# Substitutions in a minibinder against a ChsH2 OB-fold protein

The target is a ChsH2 C-terminal OB-fold domain-containing protein from Actinomycetota, possibly represented here by one domain. The site combines nonpolar side chains, exposed backbone and a few acidic residues.

Target sequence: MSGTSSHSLKNGVFVAPLEVAFPYKRTVGTLLSRFFTSLQKCHLEGTRGSDGRVYFPPAEFDPLTGAQLDEWVTLPDTGTVTTWAWQAIPEDGQPLAHPFAWALITLDGADVPILHAVDALRSDRIATGTRVKVRWAQERIGGITDIACFDLLGGA

Starting 63-residue minibinder: RAYNVEVPFYEGKTPEEQAANLRASARALSKAYKSEDPDEQRAYIMLNHQLVDDLDELARAAQ

The predicted pose of the binder on its target:
Amino acid sequence: MSGTSSHSLKNGVFVAPLEVAFPYKRTVGTLLSRFFTSLQKCHLEGTRGSDGRVYFPPAEFDPLTGAQLDEWVTLPDTGTVTTWAWQAIPEDGQPLAHPFAWALITLDGADVPILHAVDALRSDRIATGTRVKVRWAQERIGGITDIACFDLLGGA
Amino acid sequence: RAYNVEVPFYEGKTPEEQAANLRASARALSKAYKSEDPDEQRAYIMLNHQLVDDLDELARAAQ
């Protein structure tokens, strides 16, 4: 039985589902538990793969070998915007309640970006190459929301 | 537990189309963003990496 909607077919846009499944109930592994605990303490940590790349957010398993990663790298709280899109009308559950940019942000020292919000104030204040800094949540729970958003480094 | 999230393919040919696809992908990830469930927090991380891999694959396919 499927309750599929036909609304997306009118304009020729093809949308494919992205599915993430956990094969059984368990707590997060020790790698992600360490990562989230570090966020609670305002620390940014990634993992290094055998290819020499530093993953932030950390990768649990080496993309080349499949082995669990165990080399941690401490990262600064600054980074660079690579790709972004303006969110003029925020929705419930999003990081900010006013207009902001969704961005792929590569922290200094990391080789992959994280998707998060940049509090840019206006869409003309953000571009590829824009420098940003983590804004930490005031109350942290050991999860991704401990990074509240990113601020522009070149503020007033 | 399985998260069935629709993410548009990145075939945008203009900056505007690419921005729309990024916003749609961010909307999909935001469903897990505020969860306190450890499995959903892990799903956020996995979705982040999958998004990056998909973008790299699309860039290679475009030459």
């Amino acid at each position: 039985m499927s309750g599929t909607s036909s609304h997306s077919l009118k304009n020729g846009v093809f949308v494919a589902p992205l599915e993430v499944a956990f094969p059984y109930k368990r707590t997060v592994g020790t790698l992600l538990s360490r990562f989230f605990t570090s966020l609670q303490k305002c620390h940014l940590e990634g993992t290094r793969g055998s290819d020499g790349r530093v993953y932030f957010p950390p990768a649990e398993f080496d993309p080349l070998t499949g082995a669990q990663l165990d080399e941690w790298v401490t990262l600064p709280d600054t980074g660079t915007v690579t790709t972004w899109a303006w969110q003029a009308i925020p929705e419930d559950g999003q990081p900010l309640a006013h207009p902001f940019a969704w961005a792929l942000i590569t922290l200094d020292g990391a080789d992959v970006p994280i998707l998060h919000a940049v509090d840019a104030l206006r869409s003309d204040r953000i571009a590829t190459g824009t420098r940003v800094k983590v804004r930490w949540a005031q109350e942290r729970i050991g999860g991704i929301t401990d990074i509240a958003c990113f601020d522009l480094l070149g503020g007033a | 537990r399985a998260y069935n999230v629709e993410v548009p393919f990145y075939e945008g040919k203009t900056p505007e189309e690419q921005a729309a696809n990024l916003r749609a992908s961010a909307r999909a990830l935001s469903k897990a963003y505020k969860s306190e469930d450890p499995d959903e927090q892990r799903a956020y991380i996995m979705l982040n990496h999958q998004l990056v891999d998909d973008l790299d694959e699309l860039a290679r396919a475009a030459q």

Initially, the binder's first helix lies against target W102 and L115, and its second against target L32, F36 and P57. All structures and binding outcomes here are computed predictions, not measurements. Each mutant is made from, and compared with, the best design so far, called the incumbent. Residues are the binder's unless labelled as the target's.

## 1. E40I+I45N

With E40I+I45N, the modelled interface deteriorates sharply. In the second helix, I45 nestles against target L32, F36 and P57, while E40 has no consistent partner. The mutant cannot be placed reliably. Polar asparagine probably suits that greasy patch poorly, but neither substitution is tested alone.

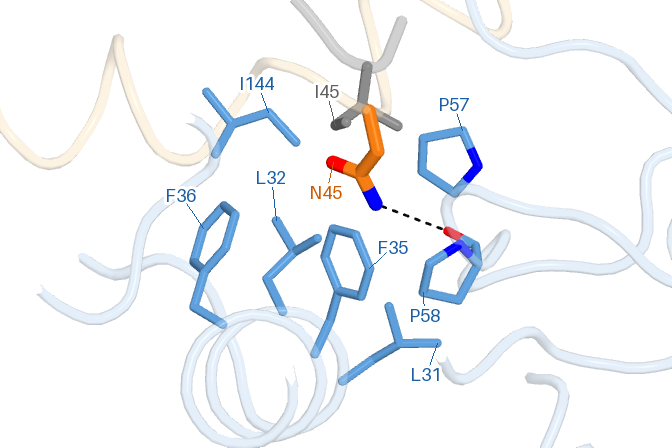
I45N near target L32, F36 and P57, with the old side chain gray, the new one orange and target residues blue. These views use one predicted model apiece and draw its polar contacts as dashes; the text follows the consensus of the predictions, so the two can differ.

## 2. Y44W

Y44W leaves the prediction about level. Second-helix Y44 touches target I144 and hydrogen-bonds to the backbone of target L115. Tryptophan, in a shifted pose, loses that bond but adds contact with target I114, perhaps an even trade. Tyrosine stays.

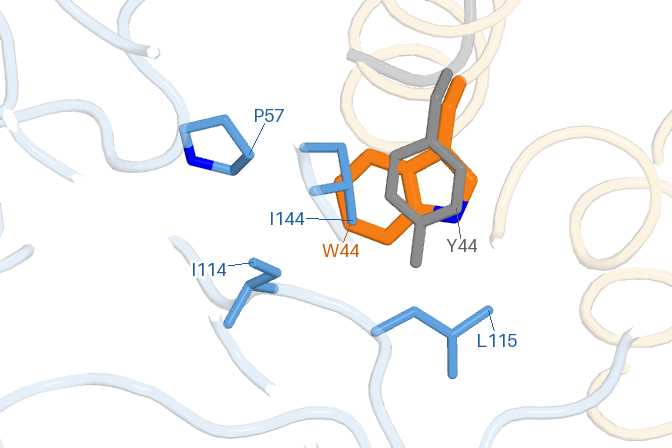
Y44W beside target I114, L115 and I144.

## 3. V5W

V5W is expected neither to help nor to hurt. The pose moves, but neither residue at this strand position steadily contacts the target, so the larger ring apparently adds nothing. The start remains the incumbent.

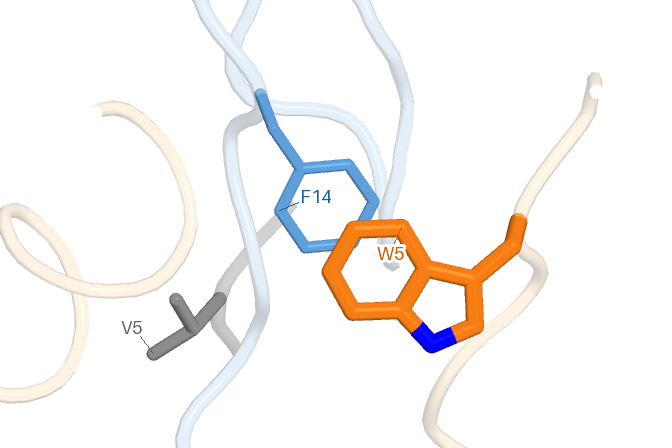
V5W near target F14, with the old binder overlaid on the new pose.

## 4. L22Y+L29R

The L22Y+L29R mutant comes out far behind in the prediction. Both first-helix leucines touch target L115, and L22 also rests on target T83, W84 and A85. Afterwards, no dependable arrangement emerges. Tyrosine's bulk, arginine's charge or both may disrupt this nonpolar packing.

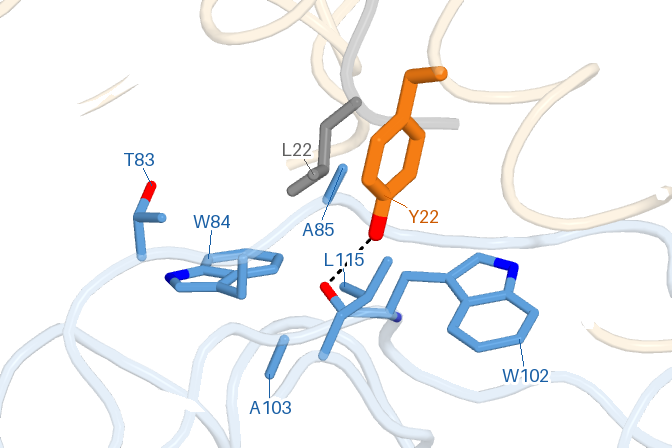
L22Y near target T83, W84, A85 and L115.

## 5. A26G

A26G improves the modelled interface. In the first helix, alanine presses against target W102, whereas glycine only grazes target W102 and L115, and the pose shifts. Glycine usually costs helix stability, but removing the methyl group may let this helix settle better. A26G is carried forward.

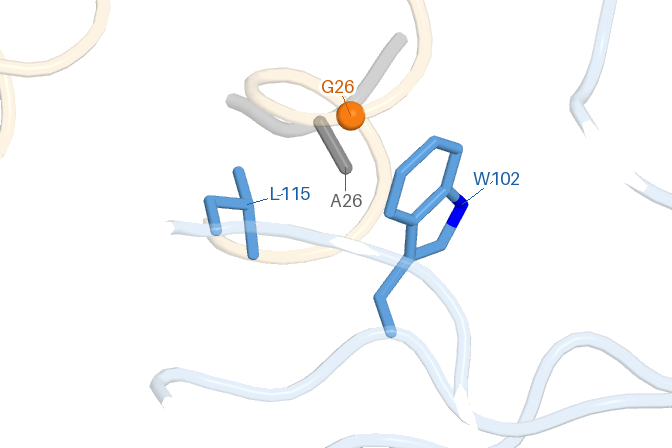
A26G facing target W102 and L115.

## 6. G26T

G26T is expected to hurt. Threonine restores packing on target W102, but the binder shifts, losing the packing of R27 on target E91 and S30 on target Q94. A branched side chain may prop the helix away, so glycine stays.

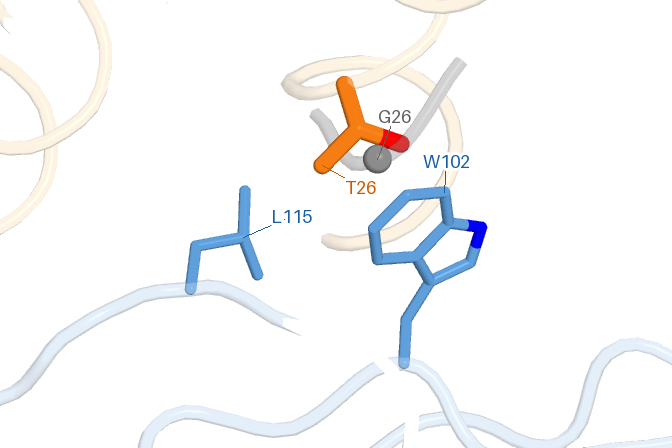
G26T near target W102 and L115, with the old binder overlaid on the new pose.

## 7. D56E

With D56E, the prediction is essentially unchanged. Second-helix D56 has no regular partner, while the longer glutamate forms a salt bridge with target R53 in an altered pose. Competition from water may limit its value. The incumbent stands.

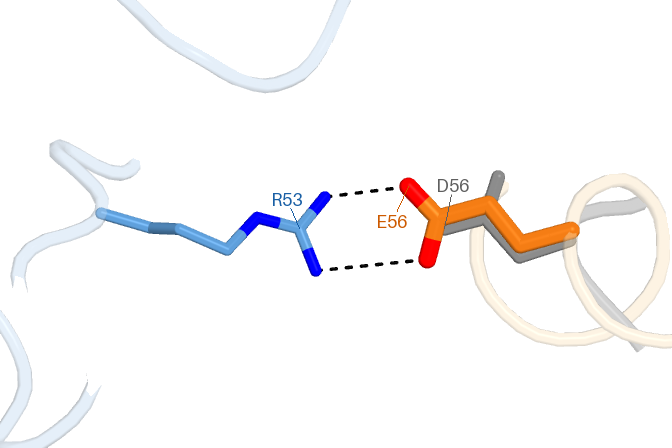
D56E and target R53, with the old binder overlaid on the new pose.

## 8. N4Y+G26W

N4Y+G26W comes out behind in the prediction. Strand position 4 makes no steady contact either way. W26 reaches target Q94, P95, W102 and L115, much more than glycine does, but S30 leaves target Q94 and Y33 loses its hydrogen bond to the backbone of target I147. Bulk at 26 plausibly displaces the helix, although N4Y may contribute.

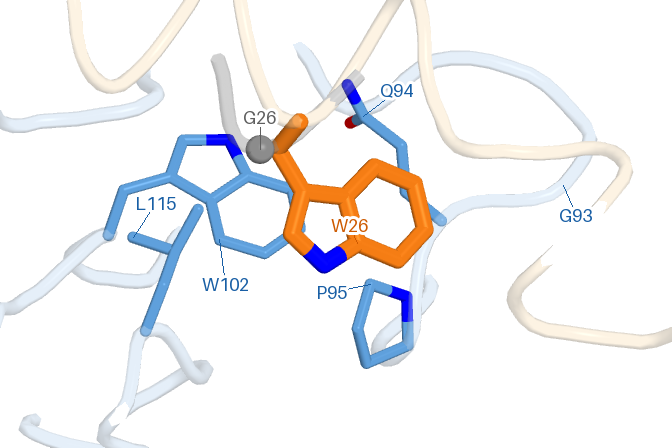
G26W among target Q94, P95, W102 and L115, with the old binder overlaid on the new pose.

## 9. Y33R

The modelled interface improves greatly with Y33R. At the first helix's end, arginine keeps tyrosine's packing on target P95, I144 and T145 and its bond to the backbone of target I147, but gives up target H116 and A148. As the pose shifts, Q41 gains packing on target I144 and V52 on target I114, while L22, R27 and I45 lose some. Arginine's flexibility may permit better seating, though the contacts do not explain so large a gain. Y33R joins A26G in the incumbent.

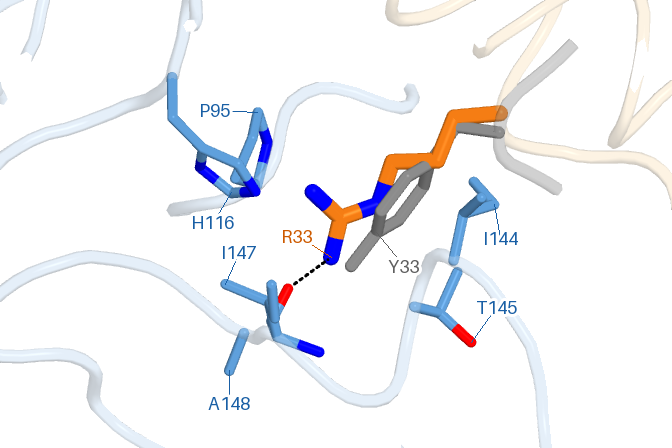
Y33R near target P95, I144, T145 and I147, with the old binder overlaid on the new pose.

## 10. V52E

V52E is expected to hurt badly. Second-helix valine sits on target P113 and I114; glutamate meets target V112 instead. The binder moves, gaining contacts elsewhere but losing H49's packing on target P57. The cost of burying a carboxylate against nonpolar residues is a likely cause.

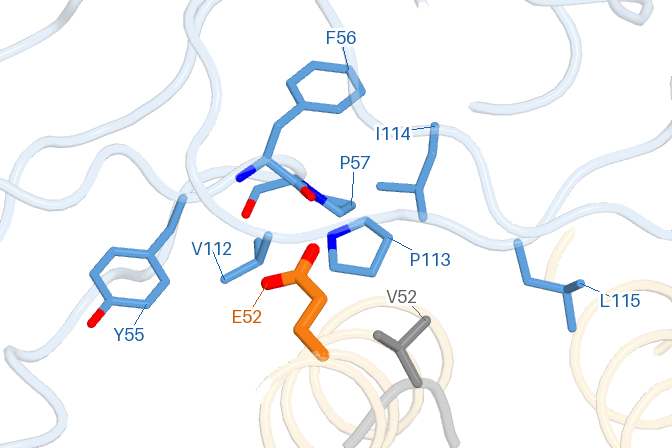
V52E near target V112, P113 and I114.

## 11. R42M+L47W

R42M+L47W, both in the second helix, falls far behind in the prediction. Methionine keeps target L32 and adds target L31, but loses target F22 and the salt bridge to target E60. Position 47 trades target L18 for target F14 and P17. The pose shifts, and I45 leaves target F36. Lost charge, added bulk or both could be responsible.

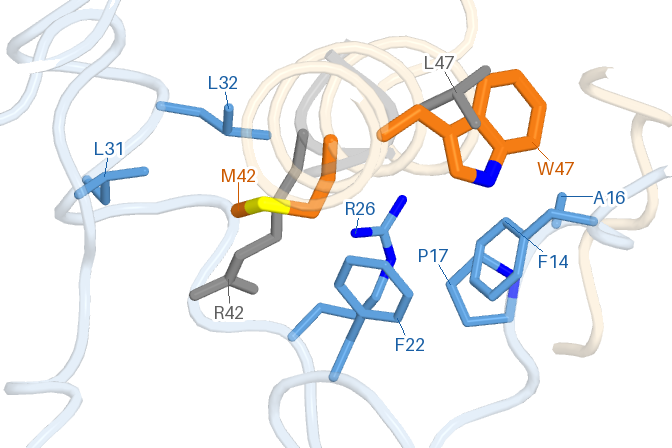
R42M+L47W near target F14, P17, F22, L31 and L32.

## 12. R1G+A32F

R1G+A32F comes out ahead in the prediction. N-terminal R1 lies near the similarly positive target K25, whereas glycine brushes target V20, A21 and F22. First-helix position 32 has no steady contact before or after. A2 and M46 gain packing on target A21 and F22 respectively, and R33 bonds to the backbone of target G93 while leaving target I144. Relieved repulsion is plausible, but neither substitution is isolated. Both are carried forward.

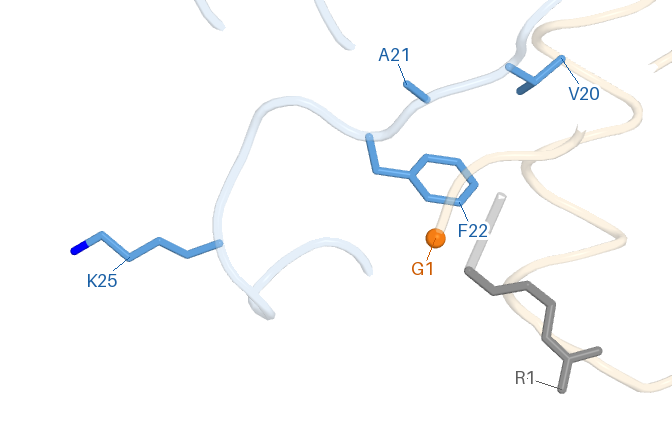
R1G near target V20, A21, F22 and K25.

## 13. A2V

A2V ties with the incumbent in the prediction. In the N-terminal loop, valine retains alanine's contact with target A21 and adds target E19, perhaps too peripheral a gain to matter. Alanine stays.

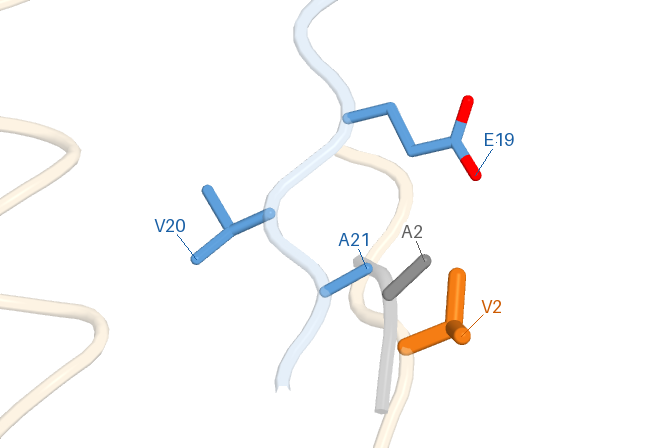
A2V beside target E19, V20 and A21.

## 14. R42E

The modelled interface holds steady with R42E. Glutamate preserves packing on target F22 and L32 but replaces the salt bridge to target E60 with neighbouring like charges. That bridge therefore seems dispensable, which casts suspicion on L47W or lost target F22 packing in mutant 11. Arginine stays.

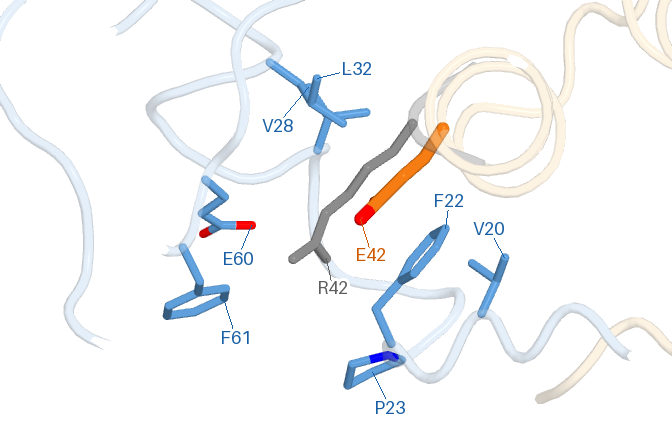
R42E near target F22, L32 and E60.

## 15. E6R+V7F

Under E6R+V7F, the modelled interface deteriorates severely. In the incumbent's strand, E6 touches target V15 and V7 pairs backbone to backbone with target A16. Both contacts vanish, the pose shifts, and I45 loses target F36 and I144. Either substitution might upset strand pairing, since side chains must also fit for backbones to meet.

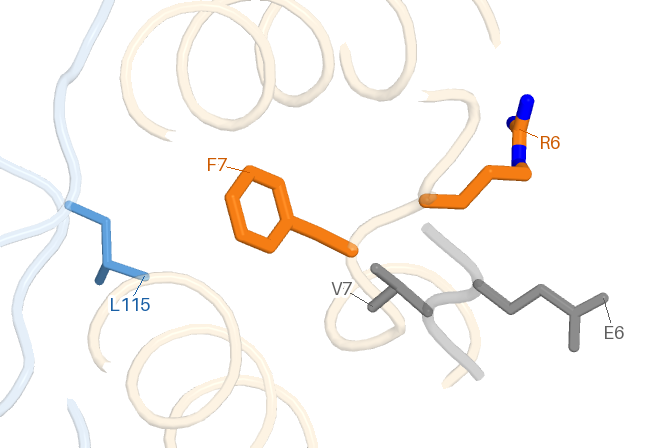
E6R+V7F and target L115, with the old binder overlaid on the new pose.

## 16. P8Y

P8Y makes no appreciable difference to the prediction. The strand's proline skims target V13, F14 and V15, while tyrosine lies more fully against target V13 and V15. The contacts do not explain why this brings no benefit. Proline stays.

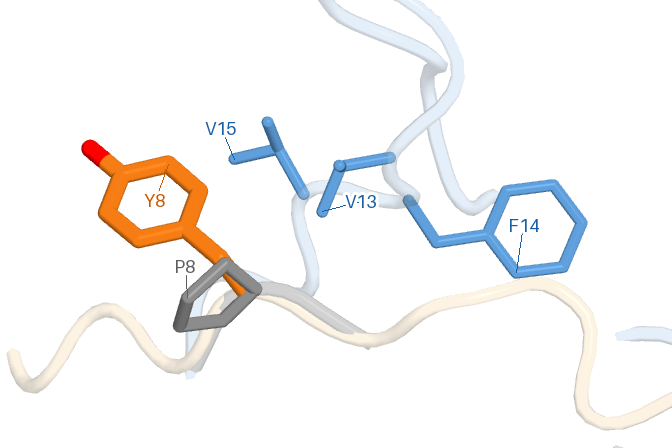
P8Y beside target V13, F14 and V15.

## The best design and what the predictions favor

The final incumbent carries R1G+A26G+A32F+Y33R and comes out far ahead of the start, with a confidently predicted interface.

Final sequence: GAYNVEVPFYEGKTPEEQAANLRASGRALSKFRKSEDPDEQRAYIMLNHQLVDDLDELARAAQ

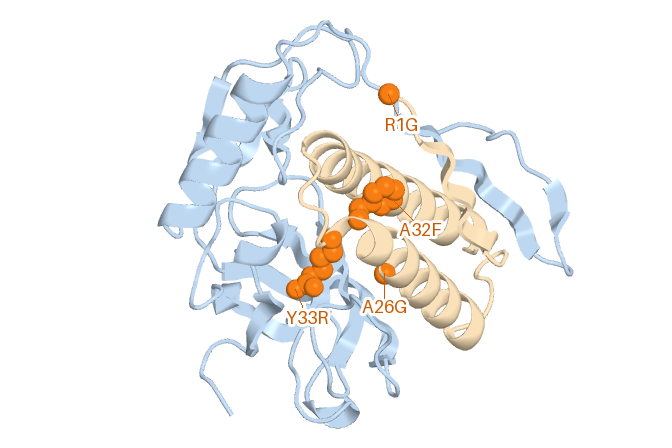
The final complex, with the target pale blue, the binder pale orange and side chains differing from the start as orange spheres.

The predictions favor a binder strand whose Y3, V5, V7 and F9 pair with the backbone of target V20, L18, A16 and F14, alongside helices presenting aliphatic side chains: L22 at target T83–A85, L29 at target L115, I45 at target F36 and P57, L47 at target L18, and V52 at target P113 and I114. They prefer glycine at 26, arginine over tyrosine at 33, and G1 with F32 as a pair. Position 44 accepts either aromatic tried, and position 42 either charge when its packing survives.

They disfavor larger residues at 26 and glutamate at 52. Paired substitutions also suggest avoiding polar or bulky replacements at the other aliphatic contacts, and changes that disturb strand pairing at 6 and 7.